# Designing a nanobody against an arrestin-like domain

The target is an arrestin-like N-terminal domain-containing protein from the Terrabacteria group. Its site spans several β-strands and adjoining loops, with a mixture of charged, polar and hydrophobic side chains.

Target sequence: MARADIRITLRDQPEGEDLLAFHPGEVVQGYVEILPHEDLQCRHVFARLRWQTEGRGDRDEGVGIEQDLFQGKLQSGLSRMFSFHLVVPDQPWSYAGHYVSIVWALEAMIDLPWSRDLRERMPVVIAPAWR

Starting nanobody: QVQLVESGGGSVQAGGSLRLSCAASGRTSSIDAMAWFRQAPGKERENVAVINLRTGRTYYAESVKGRFTISRDNAKNTVYLQMNSLKPEDTAVYYCAAFVDNGGDLNRLTTYNYWGQGTQVTVSS

The two are predicted to dock like this:
Amino acid sequence: MARADIRITLRDQPEGEDLLAFHPGEVVQGYVEILPHEDLQCRHVFARLRWQTEGRGDRDEGVGIEQDLFQGKLQSGLSRMFSFHLVVPDQPWSYAGHYVSIVWALEAMIDLPWSRDLRERMPVVIAPAWR
Amino acid sequence: QVQLVESGGGSVQAGGSLRLSCAASGRTSSIDAMAWFRQAPGKERENVAVINLRTGRTYYAESVKGRFTISRDNAKNTVYLQMNSLKPEDTAVYYCAAFVDNGGDLNRLTTYNYWGQGTQVTVSS
């Protein structure tokens, strides 16, 4: 049983069924909705754009940008909504020189003491100006 | 600068219905969400319902879920609260509030930038 339902929604979702693509410098705006199924004492609730490598060779990953949305108690049974604004970073586009792919996701993350973090991800495409 | 005007309050017998309206004027294109809060005598102001005007998603406090419905009319820049199956404990001043997106918790009083004057709802047993 999930400890919380987490939903990510974009403020201005184009066409609803289309591929979510952004360019460096663009602002990704949206909302994180959390319905806890138990009381959660959150060190942080983040919205973030993160990347990871896929393919052969060494794995690498990073957080391109994040926003701390909330610290404190989320009460069981009460849904919470948070607004976020994330500026799409222009890196690591220049650092992906290997025979691998760089994959981006918009992530909502609940950072909890004494237990694993809760996460929800939405794949996104960062369309590099050089590709 | 956003102005909010509530209407539709009044007195009703338990089990009855009322519909509140909140008309927004001014820089309404900057409003991302609107909400209803209420304050009963001697109690703290509490969130009743939220509508995210960008996504259409809604939230309801547990005490009103299934009985109250928040909705909007974009052409009139107006948000409504349909209150059905009213109970005496719903008696309160109801406030409309608007959120202009700067980031924040949409269920929290302090997130909302603009407030109406409030409209009284009285439910008699």

All structures and binding effects here come from computation, not experiment. Numbering is sequential along each chain rather than by antibody convention, and residues belong to the nanobody unless identified as the target's. Each variant is built on, and compared with, the best design so far.

## D101→F + N107→S

Both positions lie in CDR3. D101 hydrogen-bonds to target S83 and H85, while N107 rests against target R80.

The modelled interface improves, and both changes are kept. F101 packs against target R11, Q29, Y31, S83 and F84, and S107 hydrogen-bonds to target R80. The ring probably covers this patch better than a small carboxylate, although the contribution of each change is unknown.

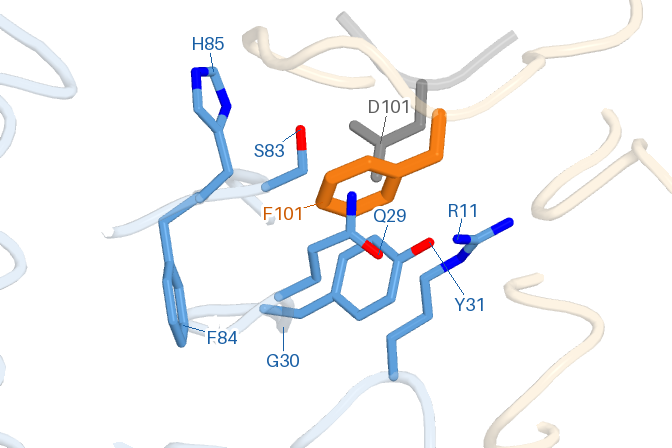
D101→F near target R11, Y31 and S83, with the old side chain gray, the new one orange and target residues blue. In every panel, a dashed line is a polar contact in that particular model; some don't hold up in repeat predictions, and the text doesn't count them.

## R54→Q + N102→R

R54 in CDR2 lies against the like-charged target R11 and now forms a salt bridge with target D12. N102 in CDR3 has no consistent contact.

Predicted binding is greatly reduced, with no reliable pose, and the pair is discarded. Losing the salt bridge may matter, but so may the new arginine.

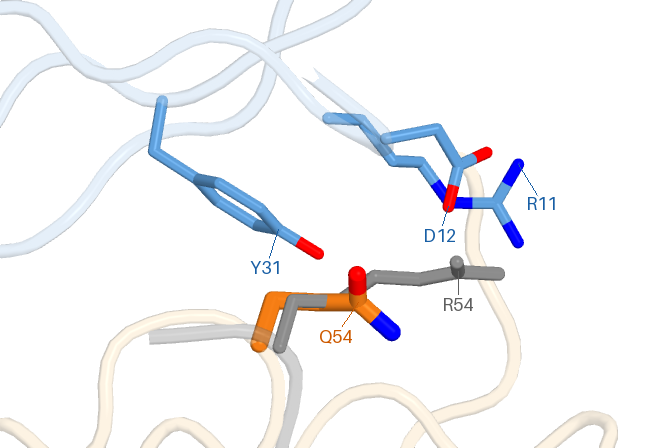
R54→Q beside target R11, D12 and Y31.

## D32→E

D32 in CDR1 packs and forms a salt bridge with target R11, and hydrogen-bonds to target Y31.

This change is predicted to be very harmful and is dropped. The variant cannot be placed with confidence. Because the charge is preserved, the likely problem is reach: an extra methylene would displace the carboxylate from its partners.

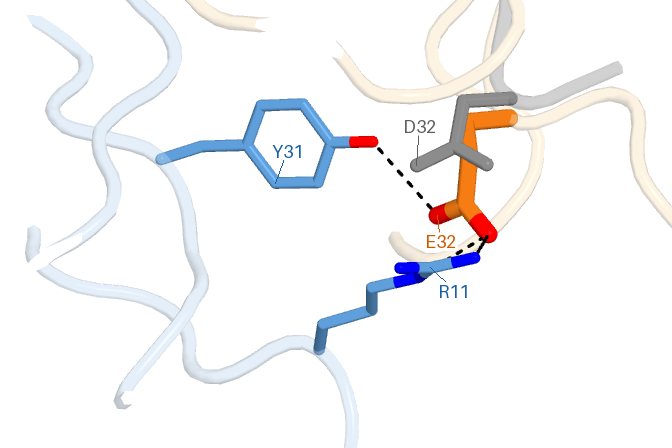
D32→E beside target R11 and Y31.

## G104→E

G104 in CDR3 hydrogen-bonds through its backbone to target S83.

Predicted binding is essentially unchanged, so glycine stays. E104 makes no lasting contact, and the nanobody shifts. The D32 bond to target Y31 and the R57 salt bridge to target E33 disappear, while A33, F37 and E44 reach target M81, L78 and Q75, respectively. These gains may offset the losses.

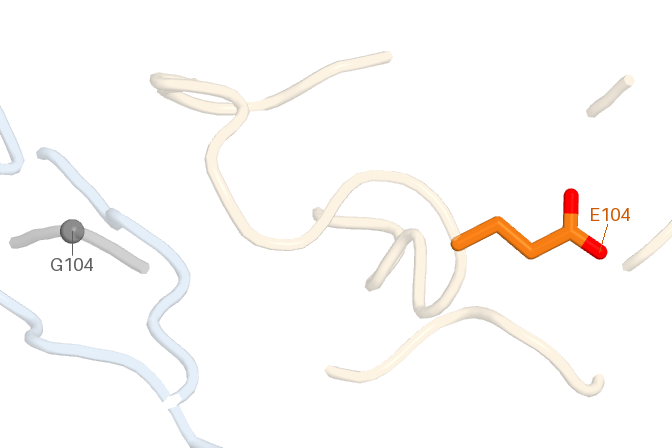
G104→E, with the old binder superimposed on the new pose.

## T55→N + F101→L

T55 in CDR2 only grazes target T9, whereas F101 covers the patch around target Y31.

The modelled interface deteriorates sharply, leaving no dependable pose, and neither change is kept. Leucine is hydrophobic but lacks a broad, flat face, which could explain the result. An effect of N55 cannot be excluded.

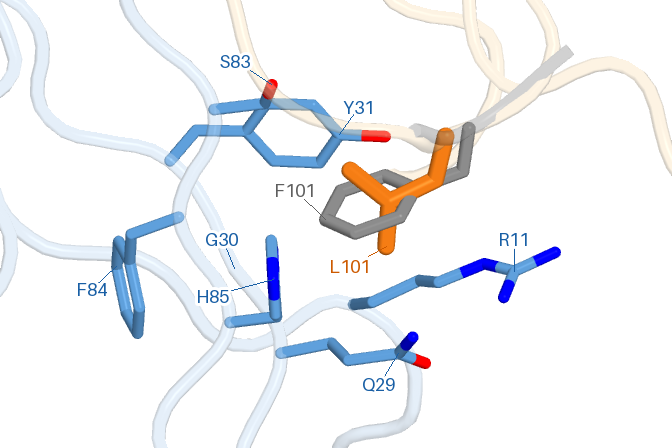
F101→L near target R11, Q29, Y31 and S83.

## F101→N + D105→Y

Along with the F101 ring, this variant replaces D105 in CDR3, which forms a salt bridge with target R80 and lies against target F82.

Predicted binding is much reduced, and the variant is rejected. Its placement is uncertain. Giving up either the aromatic packing or the charge pair could be responsible.

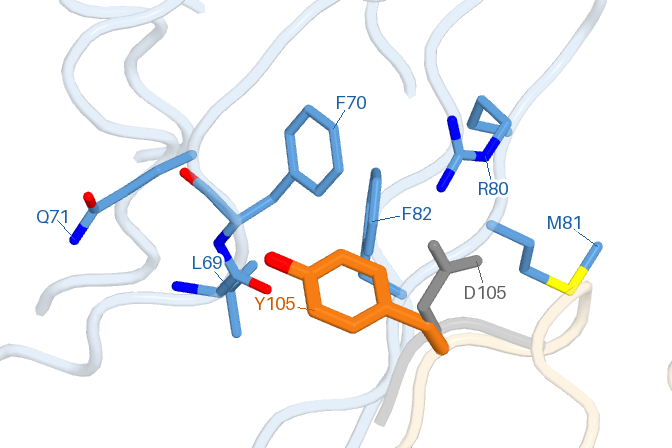
D105→Y near target F70, R80 and F82, with the variant superimposed on the earlier pose.

## R57→K

R57 in CDR2 packs against the like-charged target R7 and forms a salt bridge with target E33.

Lysine is predicted to be harmful, so arginine remains. No convincing pose emerges. Positive charge alone seems insufficient, perhaps because arginine's flat guanidinium group can both stack on another arginine and bond to a carboxylate.

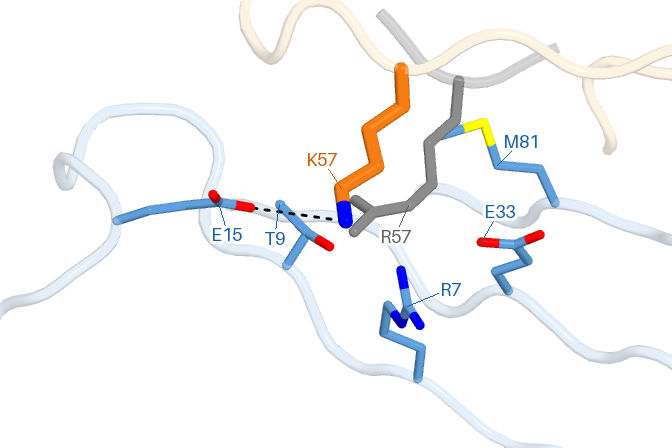
R57→K near target R7, E33 and M81.

## R54→K + F99→W

R54 contacts target R11 and D12, and F99 in CDR3 packs against target S83.

The modelled interface deteriorates, with no trustworthy placement, and both changes are abandoned. Lysine may fail to reproduce arginine's geometry, or tryptophan may be too bulky.

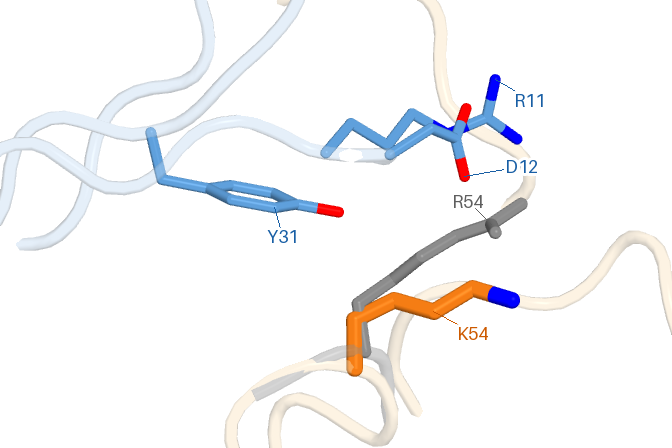
R54→K beside target R11, D12 and Y31.

## G103→P

G103 in CDR3 makes a backbone hydrogen bond to target S83.

Predicted binding is greatly improved, and proline is carried forward. P103 packs against target H85, the N102 backbone now bonds to target S83, and F99 and L106 both reach target Y31. Proline restricts backbone rotation, so it plausibly holds the loop in a shape that fits the site.

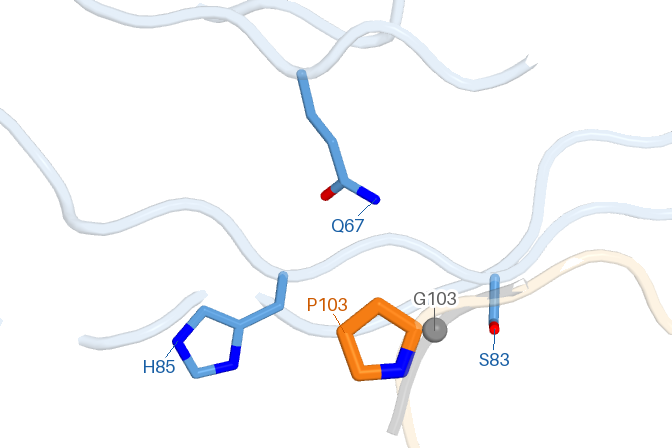
G103→P near target Q67, S83 and H85.

## Y59→R + N102→Y

Y59 in CDR2 hydrogen-bonds to target E33 and packs against target E33, S79 and M81. N102 contributes its backbone bond to target S83.

Together the changes are predicted to be harmful, and they are set aside. Y102 preserves the backbone bond. R59 bonds to the backbone of target S79 but loses the contacts with target E33 and M81 and brings positive charge close to target R80. Repulsion and lost packing are plausible causes, though Y102 may contribute.

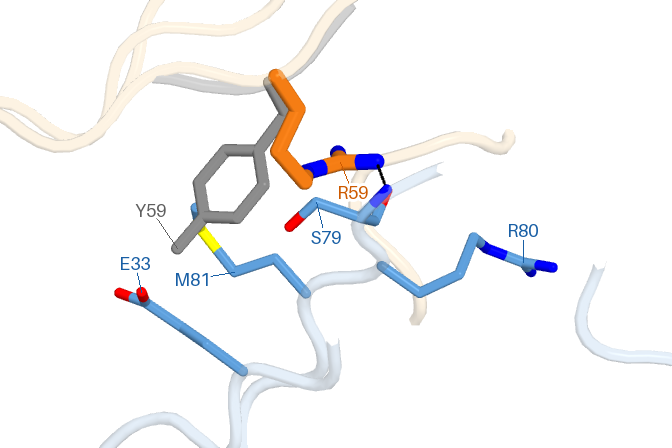
Y59→R near target E33, S79, R80 and M81.

## S107→E

S107 hydrogen-bonds to target R80.

The modelled interface deteriorates markedly, so serine is retained. E107 nevertheless packs against target R80 and forms a salt bridge with it. These contacts do not explain the loss, a reminder that a new charge pair need not help.

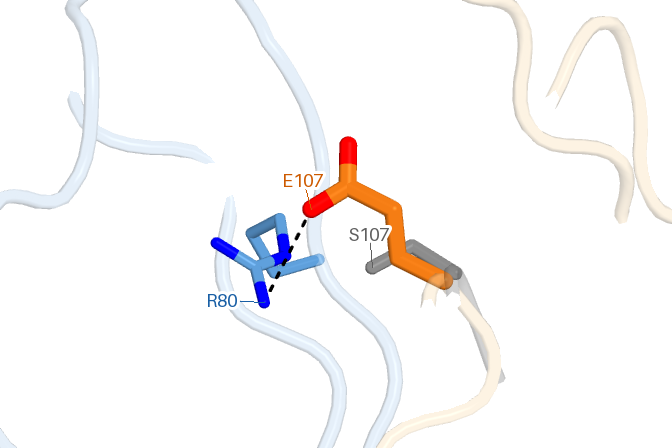
S107→E beside target R80.

## F101→Y + G104→S

F101 now lies against target R11, Q29, G30, Y31 and S83, while the G104 backbone bonds to target S83.

Predicted binding is strongly reduced, and neither change survives. In a shifted pose, Y101 bonds to the backbone of target F84 but leaves target Y31, and S104 has no stable contact. The D32 bond to target Y31 and the R54 salt bridge to target D12 also vanish. Since glutamate at 104 was tolerated earlier, the added hydroxyl at 101 is a suspect, but a side chain at 104 might cost more next to P103.

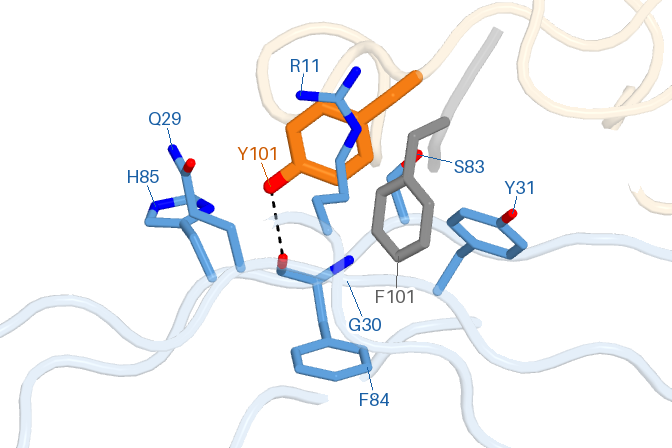
F101→Y near target R11, Y31 and F84, with the old binder superimposed on the new pose.

## Y59→L

Y59 still hydrogen-bonds to target E33 and touches target S79 and M81.

Leucine is predicted to be helpful and is adopted. L59 packs against target S79, R80 and M81, and R57 gains a contact with target M81. Compact, uncharged packing appears to suit this spot better than tyrosine's ring and hydrogen bond.

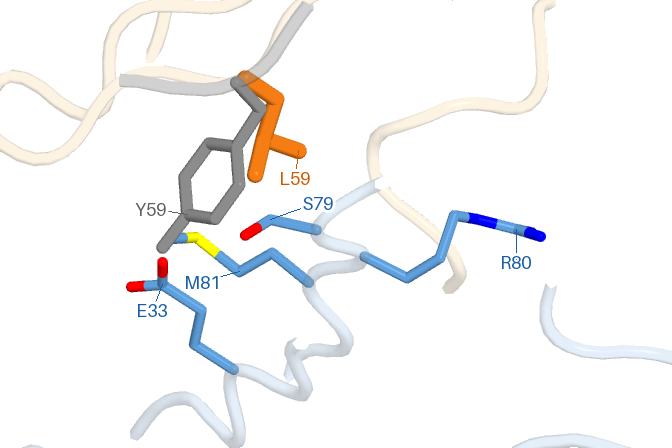
Y59→L near target E33, S79, R80 and M81.

## L106→D

L106 in CDR3 packs against target Y31 and M81, and pairs its backbone with that of target M81.

Predicted binding is severely reduced, so leucine stays. D106 holds no steady contact, the pose moves, and D32 loses its packing on target R11. New framework contacts with target L78 and Q75 do not make up the difference. A carboxylate is probably too costly to bury against these aromatic and hydrophobic side chains.

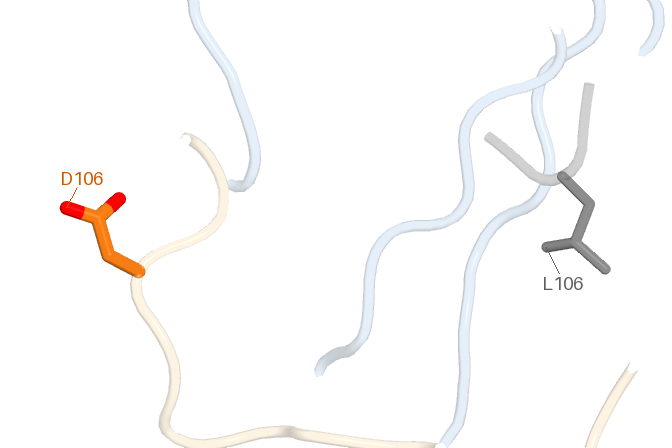
L106→D, with the old binder superimposed on the new pose.

## D32→Y + P103→Y

D32 engages target R11 and Y31, and P103 rests on target H85.

The pair is predicted to be highly harmful and is rejected. No credible pose is found. The variant removes both a salt bridge and a backbone restraint while adding bulk, and any of these could be the cause.

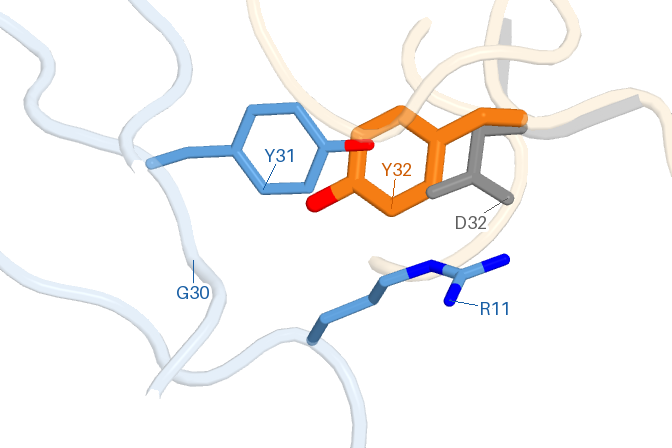
D32→Y near target R11, G30 and Y31, with the variant superimposed on the earlier pose.

## The final design

The best design overall carries Y59→L + D101→F + G103→P + N107→S. Its interface is modelled with confidence, and predicted binding is greatly improved over the start.

Final nanobody: QVQLVESGGGSVQAGGSLRLSCAASGRTSSIDAMAWFRQAPGKERENVAVINLRTGRTLYAESVKGRFTISRDNAKNTVYLQMNSLKPEDTAVYYCAAFVFNPGDLSRLTTYNYWGQGTQVTVSS

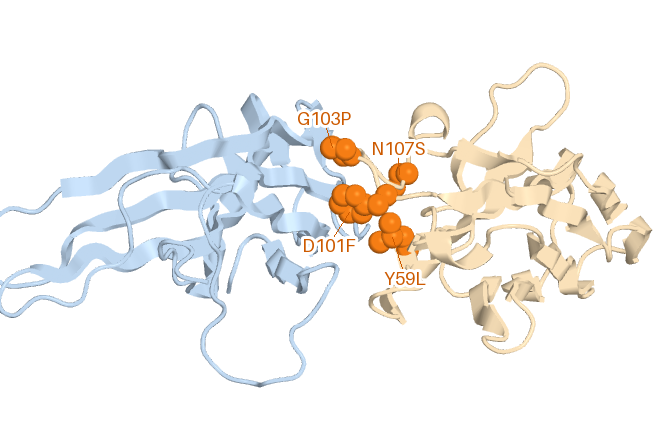
The final complex, with the target pale blue, the nanobody pale orange and side chains that differ from the start as orange spheres.

## What this target wants

The predictions favor a CDR3 that runs along target M81 to H85, attached through backbone hydrogen bonds from positions 102, 104 and 106. They favor proline at 103, hydrophobic leucine at 106 and a compact leucine at 59 beside target M81. Phenylalanine at 101 suits the patch around target Y31, although every change there was made alongside another.

Around this packing, the preferred design pairs D32 with target R11, R54 with target D12, R57 with target E33 and D105 with target R80. Evidence for an exact side chain is clearest for the short aspartate at 32 and the arginine at 57.

The predictions argue against aspartate at 106, glutamate at 107 and, less certainly, arginine at 59. On this surface, matching a charge appears to be insufficient unless the side chain's length and shape also fit.